# Side-chain replacements in a minibinder for a DUF2283 protein

The target is a DUF2283 domain-containing protein from Thermoprotei.

Target sequence: MPDPAREYLIGNLDRVRLDYDRATDTLHISFGEPPEEVDEAILTEEDIGYRIKDGRIVSITIYNLLKRLGLEV

Starting binder: MSEEELELFMKIASLIAPVLAPMLFPGRGLNPKLLRKIIRKAKKQAKKEAKGEEEEVEVEEEDEETRRIIKIIVKLSVKIARKLLKILQ

A model of the two together, with the target as the first chain:
């Protein structure tokens, strides 16, 4: 596993953007300005994706958010 | 912090901590004891932030990396919980 996690810098948390897509039950978490390209895009077995640029997490995507929290209608 | 907000926060922190901790802490591994500790401290920190007060009890016993991870998880979980409460209204 590369060392993007040791670059712990999810930046200034005041720059976090949360975009929830109700149609797909998907939460997009962005840290700062989105880059044009990313170095890695990882989808875990837990259906959580993250995108990494320059050893930093630039976004996290959580699929089936309300379903996984037990809040799905 | 309302009871609704706190309950939602707890679920969200439990969801994201197993994902973020390994990425932020690759050399430590993720065990249930550490996860419980992170979530428990995140709950206390969230109560402090909701009141706008300082609570010093939990900070001194953790190394810097663990404290940083806890702060990230807390702030992110609070933001997500508040967003969801708006959506669920």
């Amino acid at each position: 596993m590369p060392d993007p996690a040791r670059e712990y810098l999810i930046g200034n948390l005041d720059r976090v953007r949360l975009d929830y897509d109700r149609a797909t039950d998907t939460l997009h978490i962005s840290f700062g300005e989105p880059p044009e390209e990313v170095d890695e895009a990882i989808l875990t077995e837990e259906d959580i994706g993250y995108r990494i640029k320059d050893g930093r997490i630039v976004s996290i995507t959580i699929y089936n958010l309300l379903k996984r929290l037990g809040l799905e209608v | 912090m309302s009871e609704e907000e706190l309950e939602l926060f707890m679920k969200i922190a439990s969801l994201i901590a197993p994902v973020l901790a390994p990425m932020l802490f690759p050399g430590r591994g993720l065990n249930p004891k550490l996860l419980r500790k992170i979530i428990r401290k995140a709950k206390k920190q969230a109560k402090k932030e909701a009141k706008g007060e300082e609570e010093e009890v939990e900070v001194e016993e953790e190394d810097e990396e663990t404290r940083r991870i806890i702060k990230i998880i807390v702030k992110l979980s609070v933001k997500i919980a508040r967003k969801l409460l708006k959506i669920l209204q």

Every structure and outcome here is a computed prediction, not a laboratory measurement.

## Step 1: I16R and K83R

Problem: Do I16R and K83R improve predicted binding?

Solution: No, it is far worse. In the starting binder, Ile16 (helix 1) grazes target Ile62, while Lys83 (helix 3) lies against target Leu18 and hydrogen-bonds to its backbone. The variant has no reliable pose. Charge beside nonpolar Ile62 may be responsible, but neither replacement is tested alone.

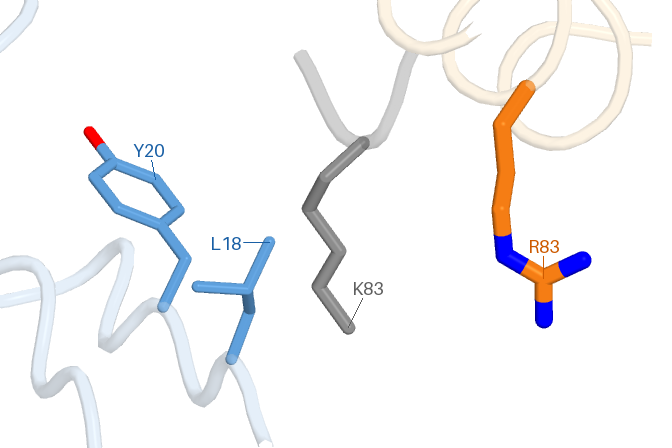
K83R laid onto the earlier pose, with the old side chain gray, the new one orange, and target Leu18 and Tyr20 blue. Here and below, any dashes link polar atoms that lie close in one sampled model; only those that persist from model to model count as bonds in the text.

## Step 2: V19N and L24R

Problem: Would V19N with L24R be preferred over the best design so far?

Solution: No, the starting design is predicted to bind better. On binder helix 1, Val19 rests against target Ile48 and Leu24 skims target Ala5. The variant cannot be placed confidently, perhaps because polar groups suit these nonpolar neighbors poorly.

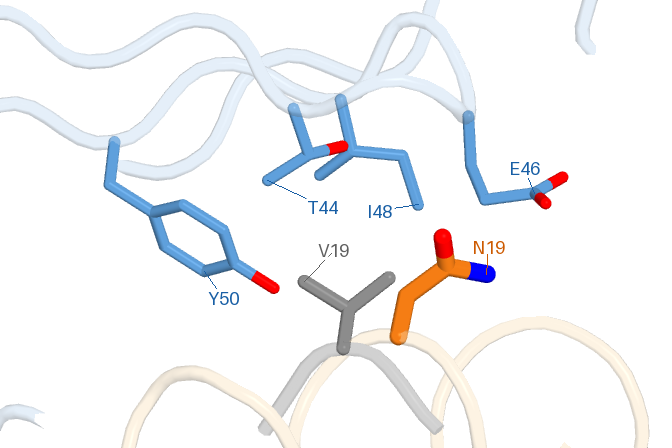
V19N with target Glu46, Ile48 and Tyr50.

## Step 3: M23R and K75Y

Problem: Are M23R and K75Y worth making?

Solution: Not for binding, which is expected to stay about the same, so neither is kept. Binder Arg23 (helix 1) retains methionine's contacts with target Tyr50 and Ile57. Binder Tyr75 (helix 3) still meets target Leu13, adds a hydrogen bond to its backbone and reaches target Val16, without net benefit.

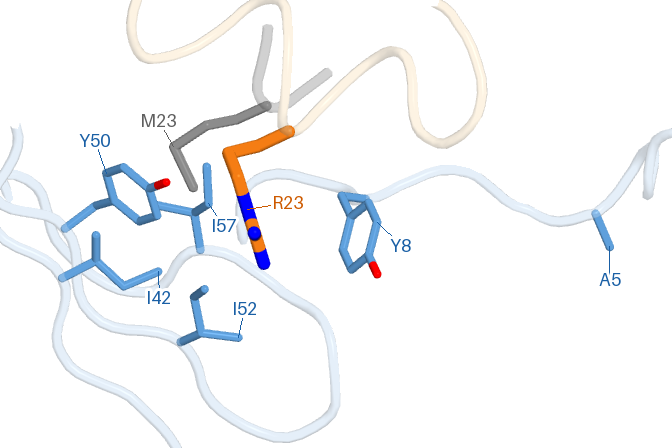
M23R with target Tyr50, Ile52 and Ile57.

## Step 4: I16Y and V19I

Problem: Would dropping I16Y with V19I mean missing a better binder?

Solution: No, predicted binding declines sharply, and no dependable pose emerges. Binder Ile16 and Val19 sit by target Ile62 and Ile48, respectively. Both replacements add bulk, which may crowd helix 1 against the target.

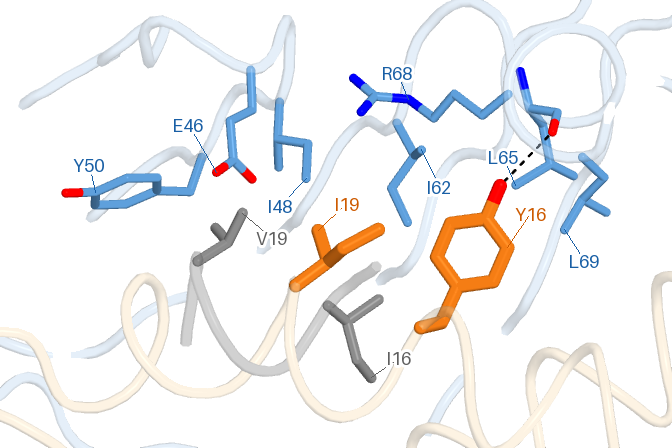
I16Y and V19I with target Ile48, Ile62 and Leu65.

## Step 5: L84N and I87T

Problem: How does the variant with L84N and I87T fare?

Solution: It is predicted to fare far worse. On binder helix 3, Leu84 meets target Leu65 and Leu66, while Ile87 contacts target Tyr20 and hydrogen-bonds through its backbone to target Arg22. The pose becomes uncertain, plausibly because smaller, polar side chains cover this hydrophobic patch poorly.

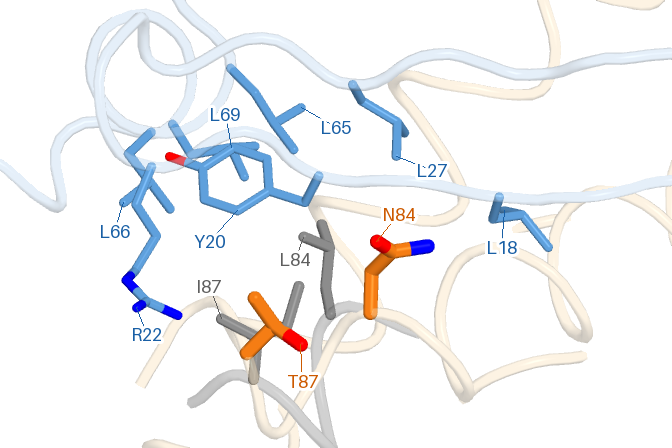
L84N and I87T with target Tyr20, Arg22, Leu65 and Leu66.

## Step 6: M23Y and L84Y

Problem: Is predicted binding gained or reduced with M23Y and L84Y?

Solution: Greatly reduced. Binder Met23 lies against target Tyr50 and Ile57, and binder Leu84 against target Leu65 and Leu66. Rigid, hydroxyl-tipped rings may not fit one or both sites, though there is no trustworthy pose to show this.

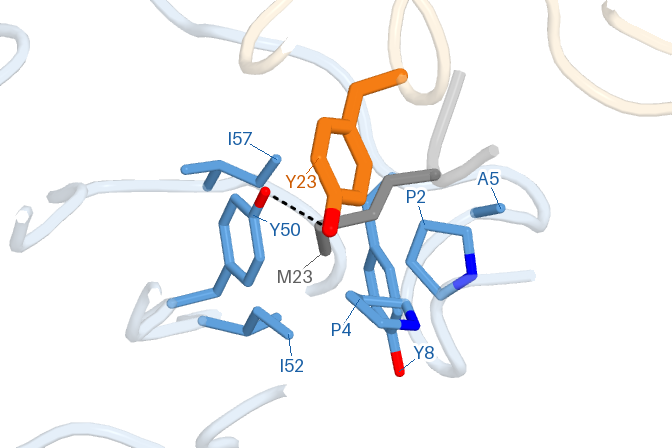
M23Y with target Tyr8, Tyr50 and Ile57.

## Step 7: K11R and M23I

Problem: Do K11R and M23I strengthen predicted binding?

Solution: Yes, by a large margin, and both are carried forward. On binder helix 1, Lys11 only brushes target Leu69 and Leu71, whereas Arg11 settles against Leu69. Binder Ile23 keeps target Tyr50 and Ile57 and adds Ile60, suggesting that a branched hydrocarbon fills this site well. Either replacement could supply the gain.

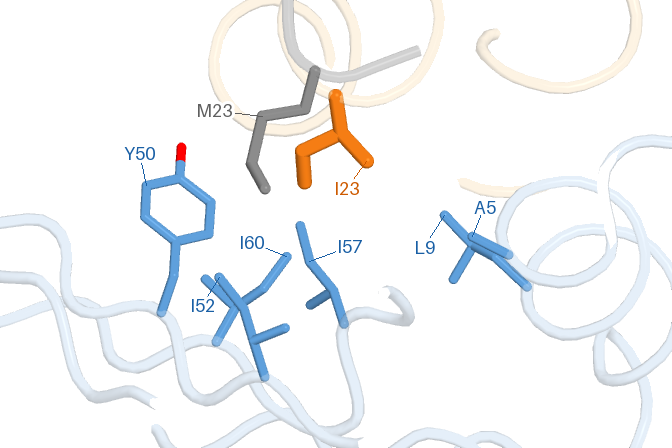
M23I with target Tyr50, Ile57 and Ile60.

## Step 8: I69R and L84N

Problem: Would I69R with L84N be preferred over the best design so far?

Solution: No, predicted binding is far weaker, with no reliable pose. On binder helix 3, Ile69 grazes target Arg6, and Leu84 now nestles among target Leu18, Leu27 and Leu65. Arginine may repel Arg6, while asparagine probably sacrifices hydrophobic contact, as in step 5.

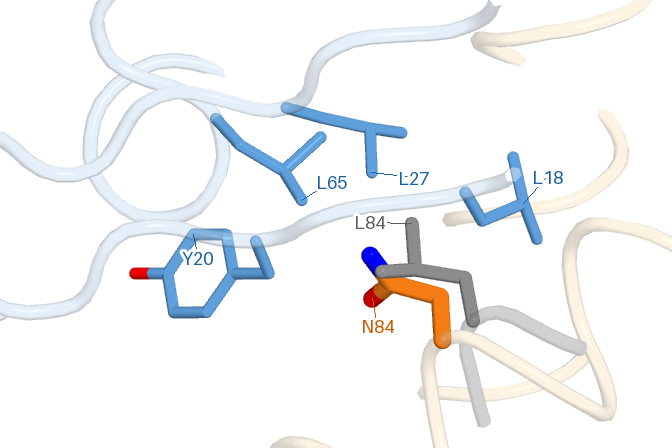
L84N with target Leu18, Leu27 and Leu65.

## Step 9: L8F and K79R

Problem: Are L8F and K79R worthwhile?

Solution: Probably not; binding is predicted to fall. Binder Phe8 (helix 1) keeps target Leu71 and adds Leu69. Binder Arg79 (helix 3) trades packing against target Leu13 for a hydrogen bond to its backbone and a salt bridge with target Asp14. Binder Leu15 also reaches target Ile62. These added contacts do not explain the decline.

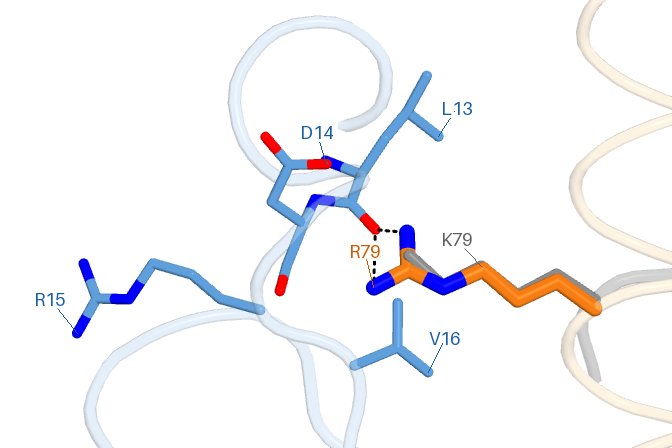
K79R with target Leu13, Asp14 and Val16.

## Step 10: P26K and K83Q

Problem: Would skipping P26K with K83Q mean missing a better binder?

Solution: No, predicted binding declines. Binder loop position 26 has no lasting target contact before or after, and Gln83 touches target Leu18 as lysine does. Binder Ile87 loses target Tyr20, but the cause of the decline is unclear.

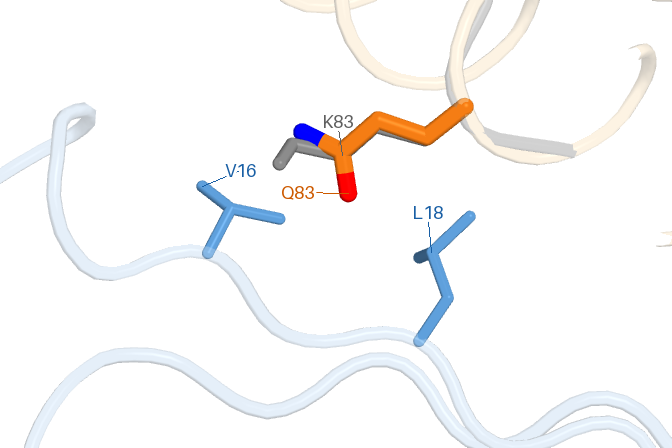
K83Q with target Val16 and Leu18.

## Step 11: I72V and L84W

Problem: How does the variant with I72V and L84W fare?

Solution: Far worse in the prediction, which settles on no pose. On binder helix 3, valine shortens Ile72, a partner of target Ile10. Tryptophan may be too large for binder Leu84's place among target Leu18, Leu27 and Leu65.

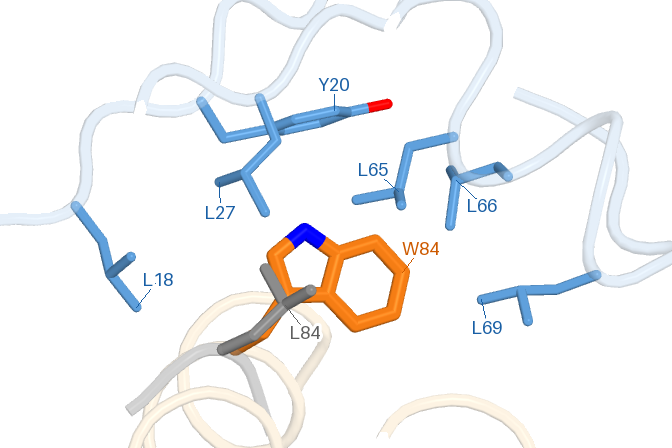
L84W with target Leu18, Leu27 and Leu65.

## Step 12: P18S and K83Q

Problem: Is predicted binding gained or reduced with P18S and K83Q?

Solution: Gained, and both are carried forward. Binder position 18 has no steady target partner either way, and Gln83 keeps target Leu18. Binder Lys79 gains target Val16, while binder Ile87 again loses target Tyr20. Since step 10 shares K83Q, the difference lies in which proline changes. Serine may steady helix 1 by restoring a backbone hydrogen-bond donor.

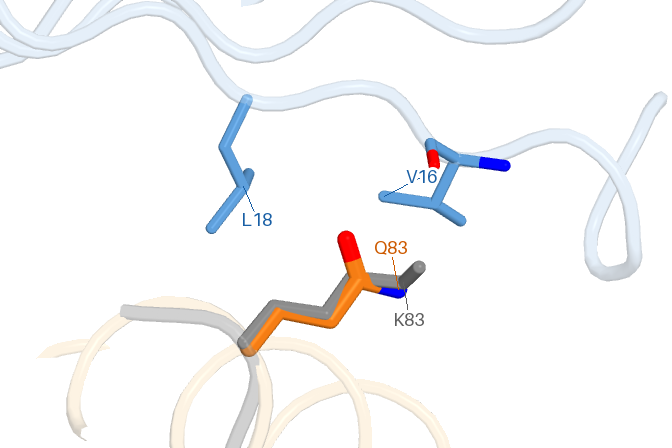
K83Q beside target Val16 and Leu18.

## Step 13: R11S and L15F

Problem: Do R11S and L15F improve predicted binding?

Solution: No, it is much worse. Binder Arg11 lies along target Leu69 and hydrogen-bonds to its backbone, whereas serine hardly reaches it. Binder Phe15 (helix 1) keeps target Arg68 and Leu69 and adds Ile62 and Leu65. Binder Lys79 and Ile87 gain target Asp14 and Tyr20, respectively. Losing arginine's reach may outweigh these additions.

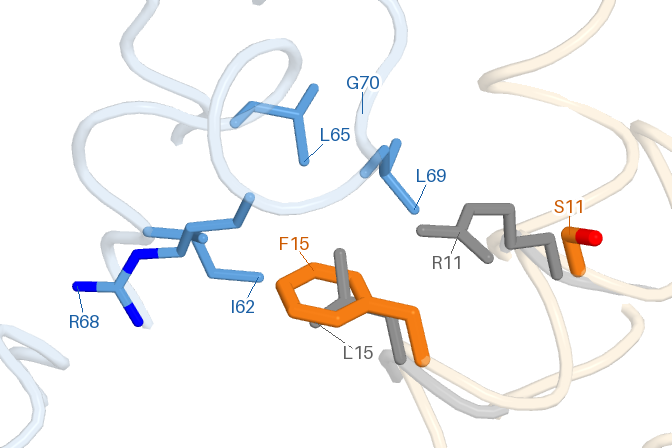
R11S and L15F with target Ile62, Arg68 and Leu69.

## Step 14: L24M and I80D

Problem: Would L24M with I80D be preferred over the best design so far?

Solution: No, predicted binding is far weaker. Binder Ile80 (helix 3) contacts target Val16, Leu18 and Ile29; aspartate keeps only Leu18, and burying its charge is probably costly. Binder Met24 loosens leucine's contact with target Ile10. Although binder Val19 gains target Ile60, binder Leu76, Lys79 and Gln83 lose target Phe31, Val16 and Leu18, respectively.

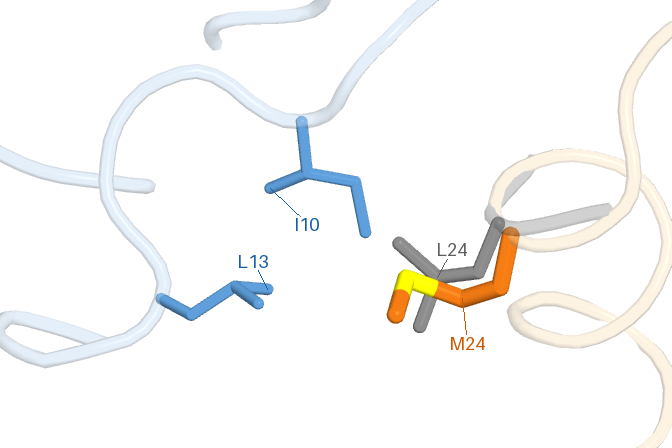
L24M with target Ile10 and Leu13, the old binder laid onto the new pose.

## Step 15: L8I and R11Y

Problem: Are L8I and R11Y worth making?

Solution: Probably not; a steep fall in binding is predicted. Binder position 8 only skims target Leu71 either way. Binder Tyr11 still rests on target Leu69 but loses the hydrogen bond to its backbone. As in step 13, that loss may matter more than binder Ile87 regaining target Tyr20.

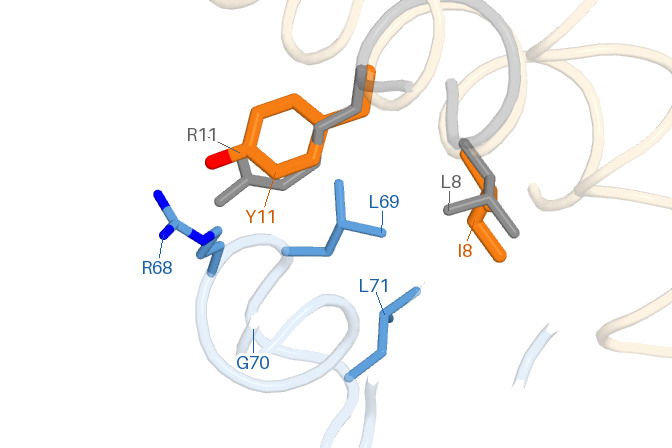
L8I and R11Y with target Leu69 and Leu71.

## Step 16: E65I and I80D

Problem: Would dropping E65I with I80D mean missing a better binder?

Solution: No, predicted binding drops sharply and the pose is uncertain. Replacing binder Glu65 (helix 3) removes a like charge near target Glu7. Any relief is probably overwhelmed by putting aspartate where binder Ile80 meets target Val16, Leu18 and Ile29.

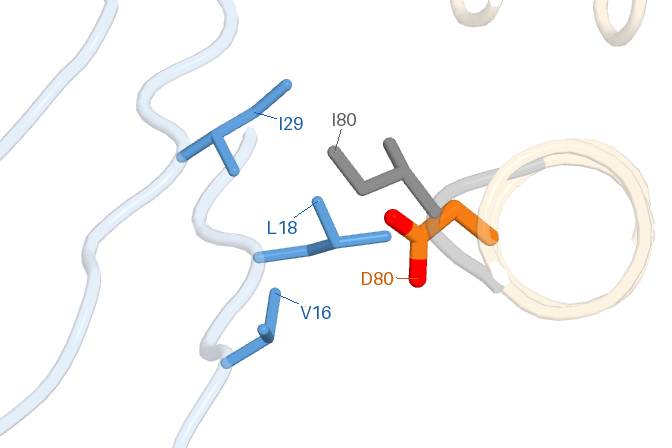
I80D with target Val16, Leu18 and Ile29.

## Step 17: R11Y and I80K

Problem: How does the variant with R11Y and I80K fare?

Solution: It is predicted to fare far worse, with no dependable placement. The binder gives up the arginine that hydrogen-bonds to target Leu69 and swaps Ile80 for a charged residue. Target Val16, Leu18 and Ile29 seem to suit neither charge, although the two replacements are not separated.

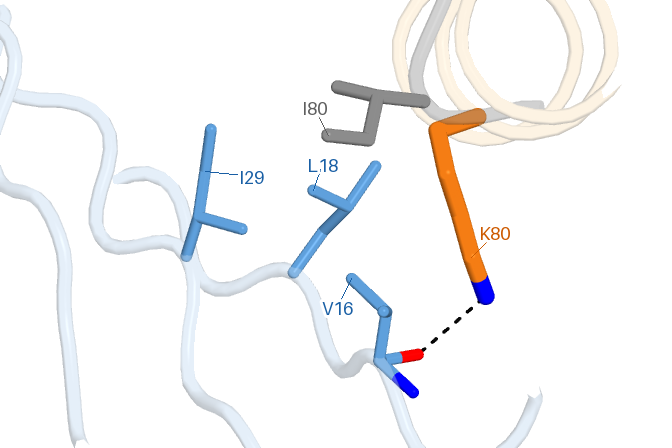
I80K with target Val16, Leu18 and Ile29.

## Step 18: A81G and Q83M

Problem: Is predicted binding gained or reduced with A81G and Q83M?

Solution: Greatly reduced, and the binder shifts. Its Met83 meets target Tyr20 instead of Leu18. Binder Leu15, Ile23 and Leu76 lose target Leu69, Ile60 and Leu13, respectively. In exchange, binder Glu65 forms a salt bridge with target Arg6, and binder Ile72 and Lys79 gain target Ile10 and Leu18. Binder position 81 has no steady target contact, but glycine there may loosen helix 3.

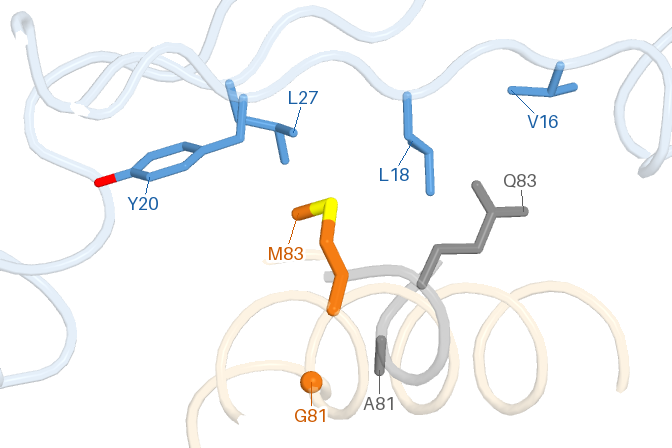
A81G and Q83M with target Leu18 and Tyr20.

## What this target wants from a binder

The best design overall comes from step 12. It carries K11R, P18S, M23I and K83Q, has a confidently modelled interface, and is predicted to bind far better than the start.

Final binder: MSEEELELFMRIASLIASVLAPILFPGRGLNPKLLRKIIRKAKKQAKKEAKGEEEEVEVEEEDEETRRIIKIIVKLSVKIARQLLKILQ

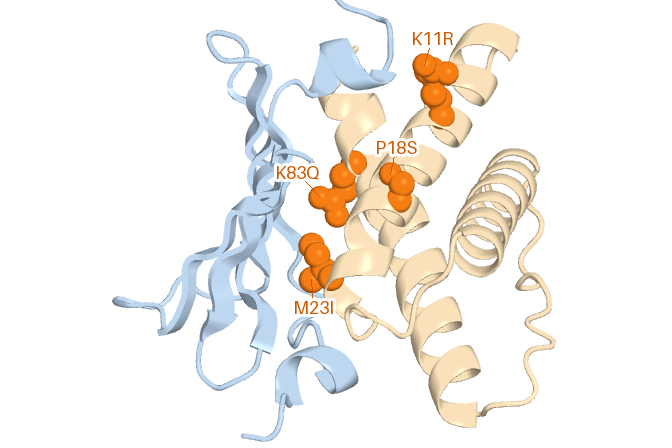
The final complex, with the target pale blue, the binder pale orange, and side chains that differ from the start as orange spheres.

The predictions favor medium-sized aliphatic side chains along two binder helices. On helix 3, Ile80 covers target Val16, Leu18 and Ile29, and Leu84 fits among target Leu18, Leu27 and Leu65, flanked by binder Leu76, Ile87 and Leu88. On helix 1, Val19 meets target Ile48 and Ile62, Ile23 meets target Tyr50, Ile57 and Ile60, and binder Ile12 and Leu15 cover target Leu69.

They also favor arginine at binder position 11, where it reaches the backbone of target Leu69, and binder Ser18 together with Gln83. Because replacements come in pairs, individual preferences remain inferences.

The predictions disfavor charge at binder position 80, polar or aromatic residues at 84, larger or more polar residues at 16 and 19, and possibly glycine within helix 3. Extra contacts alone do not ensure better predicted binding.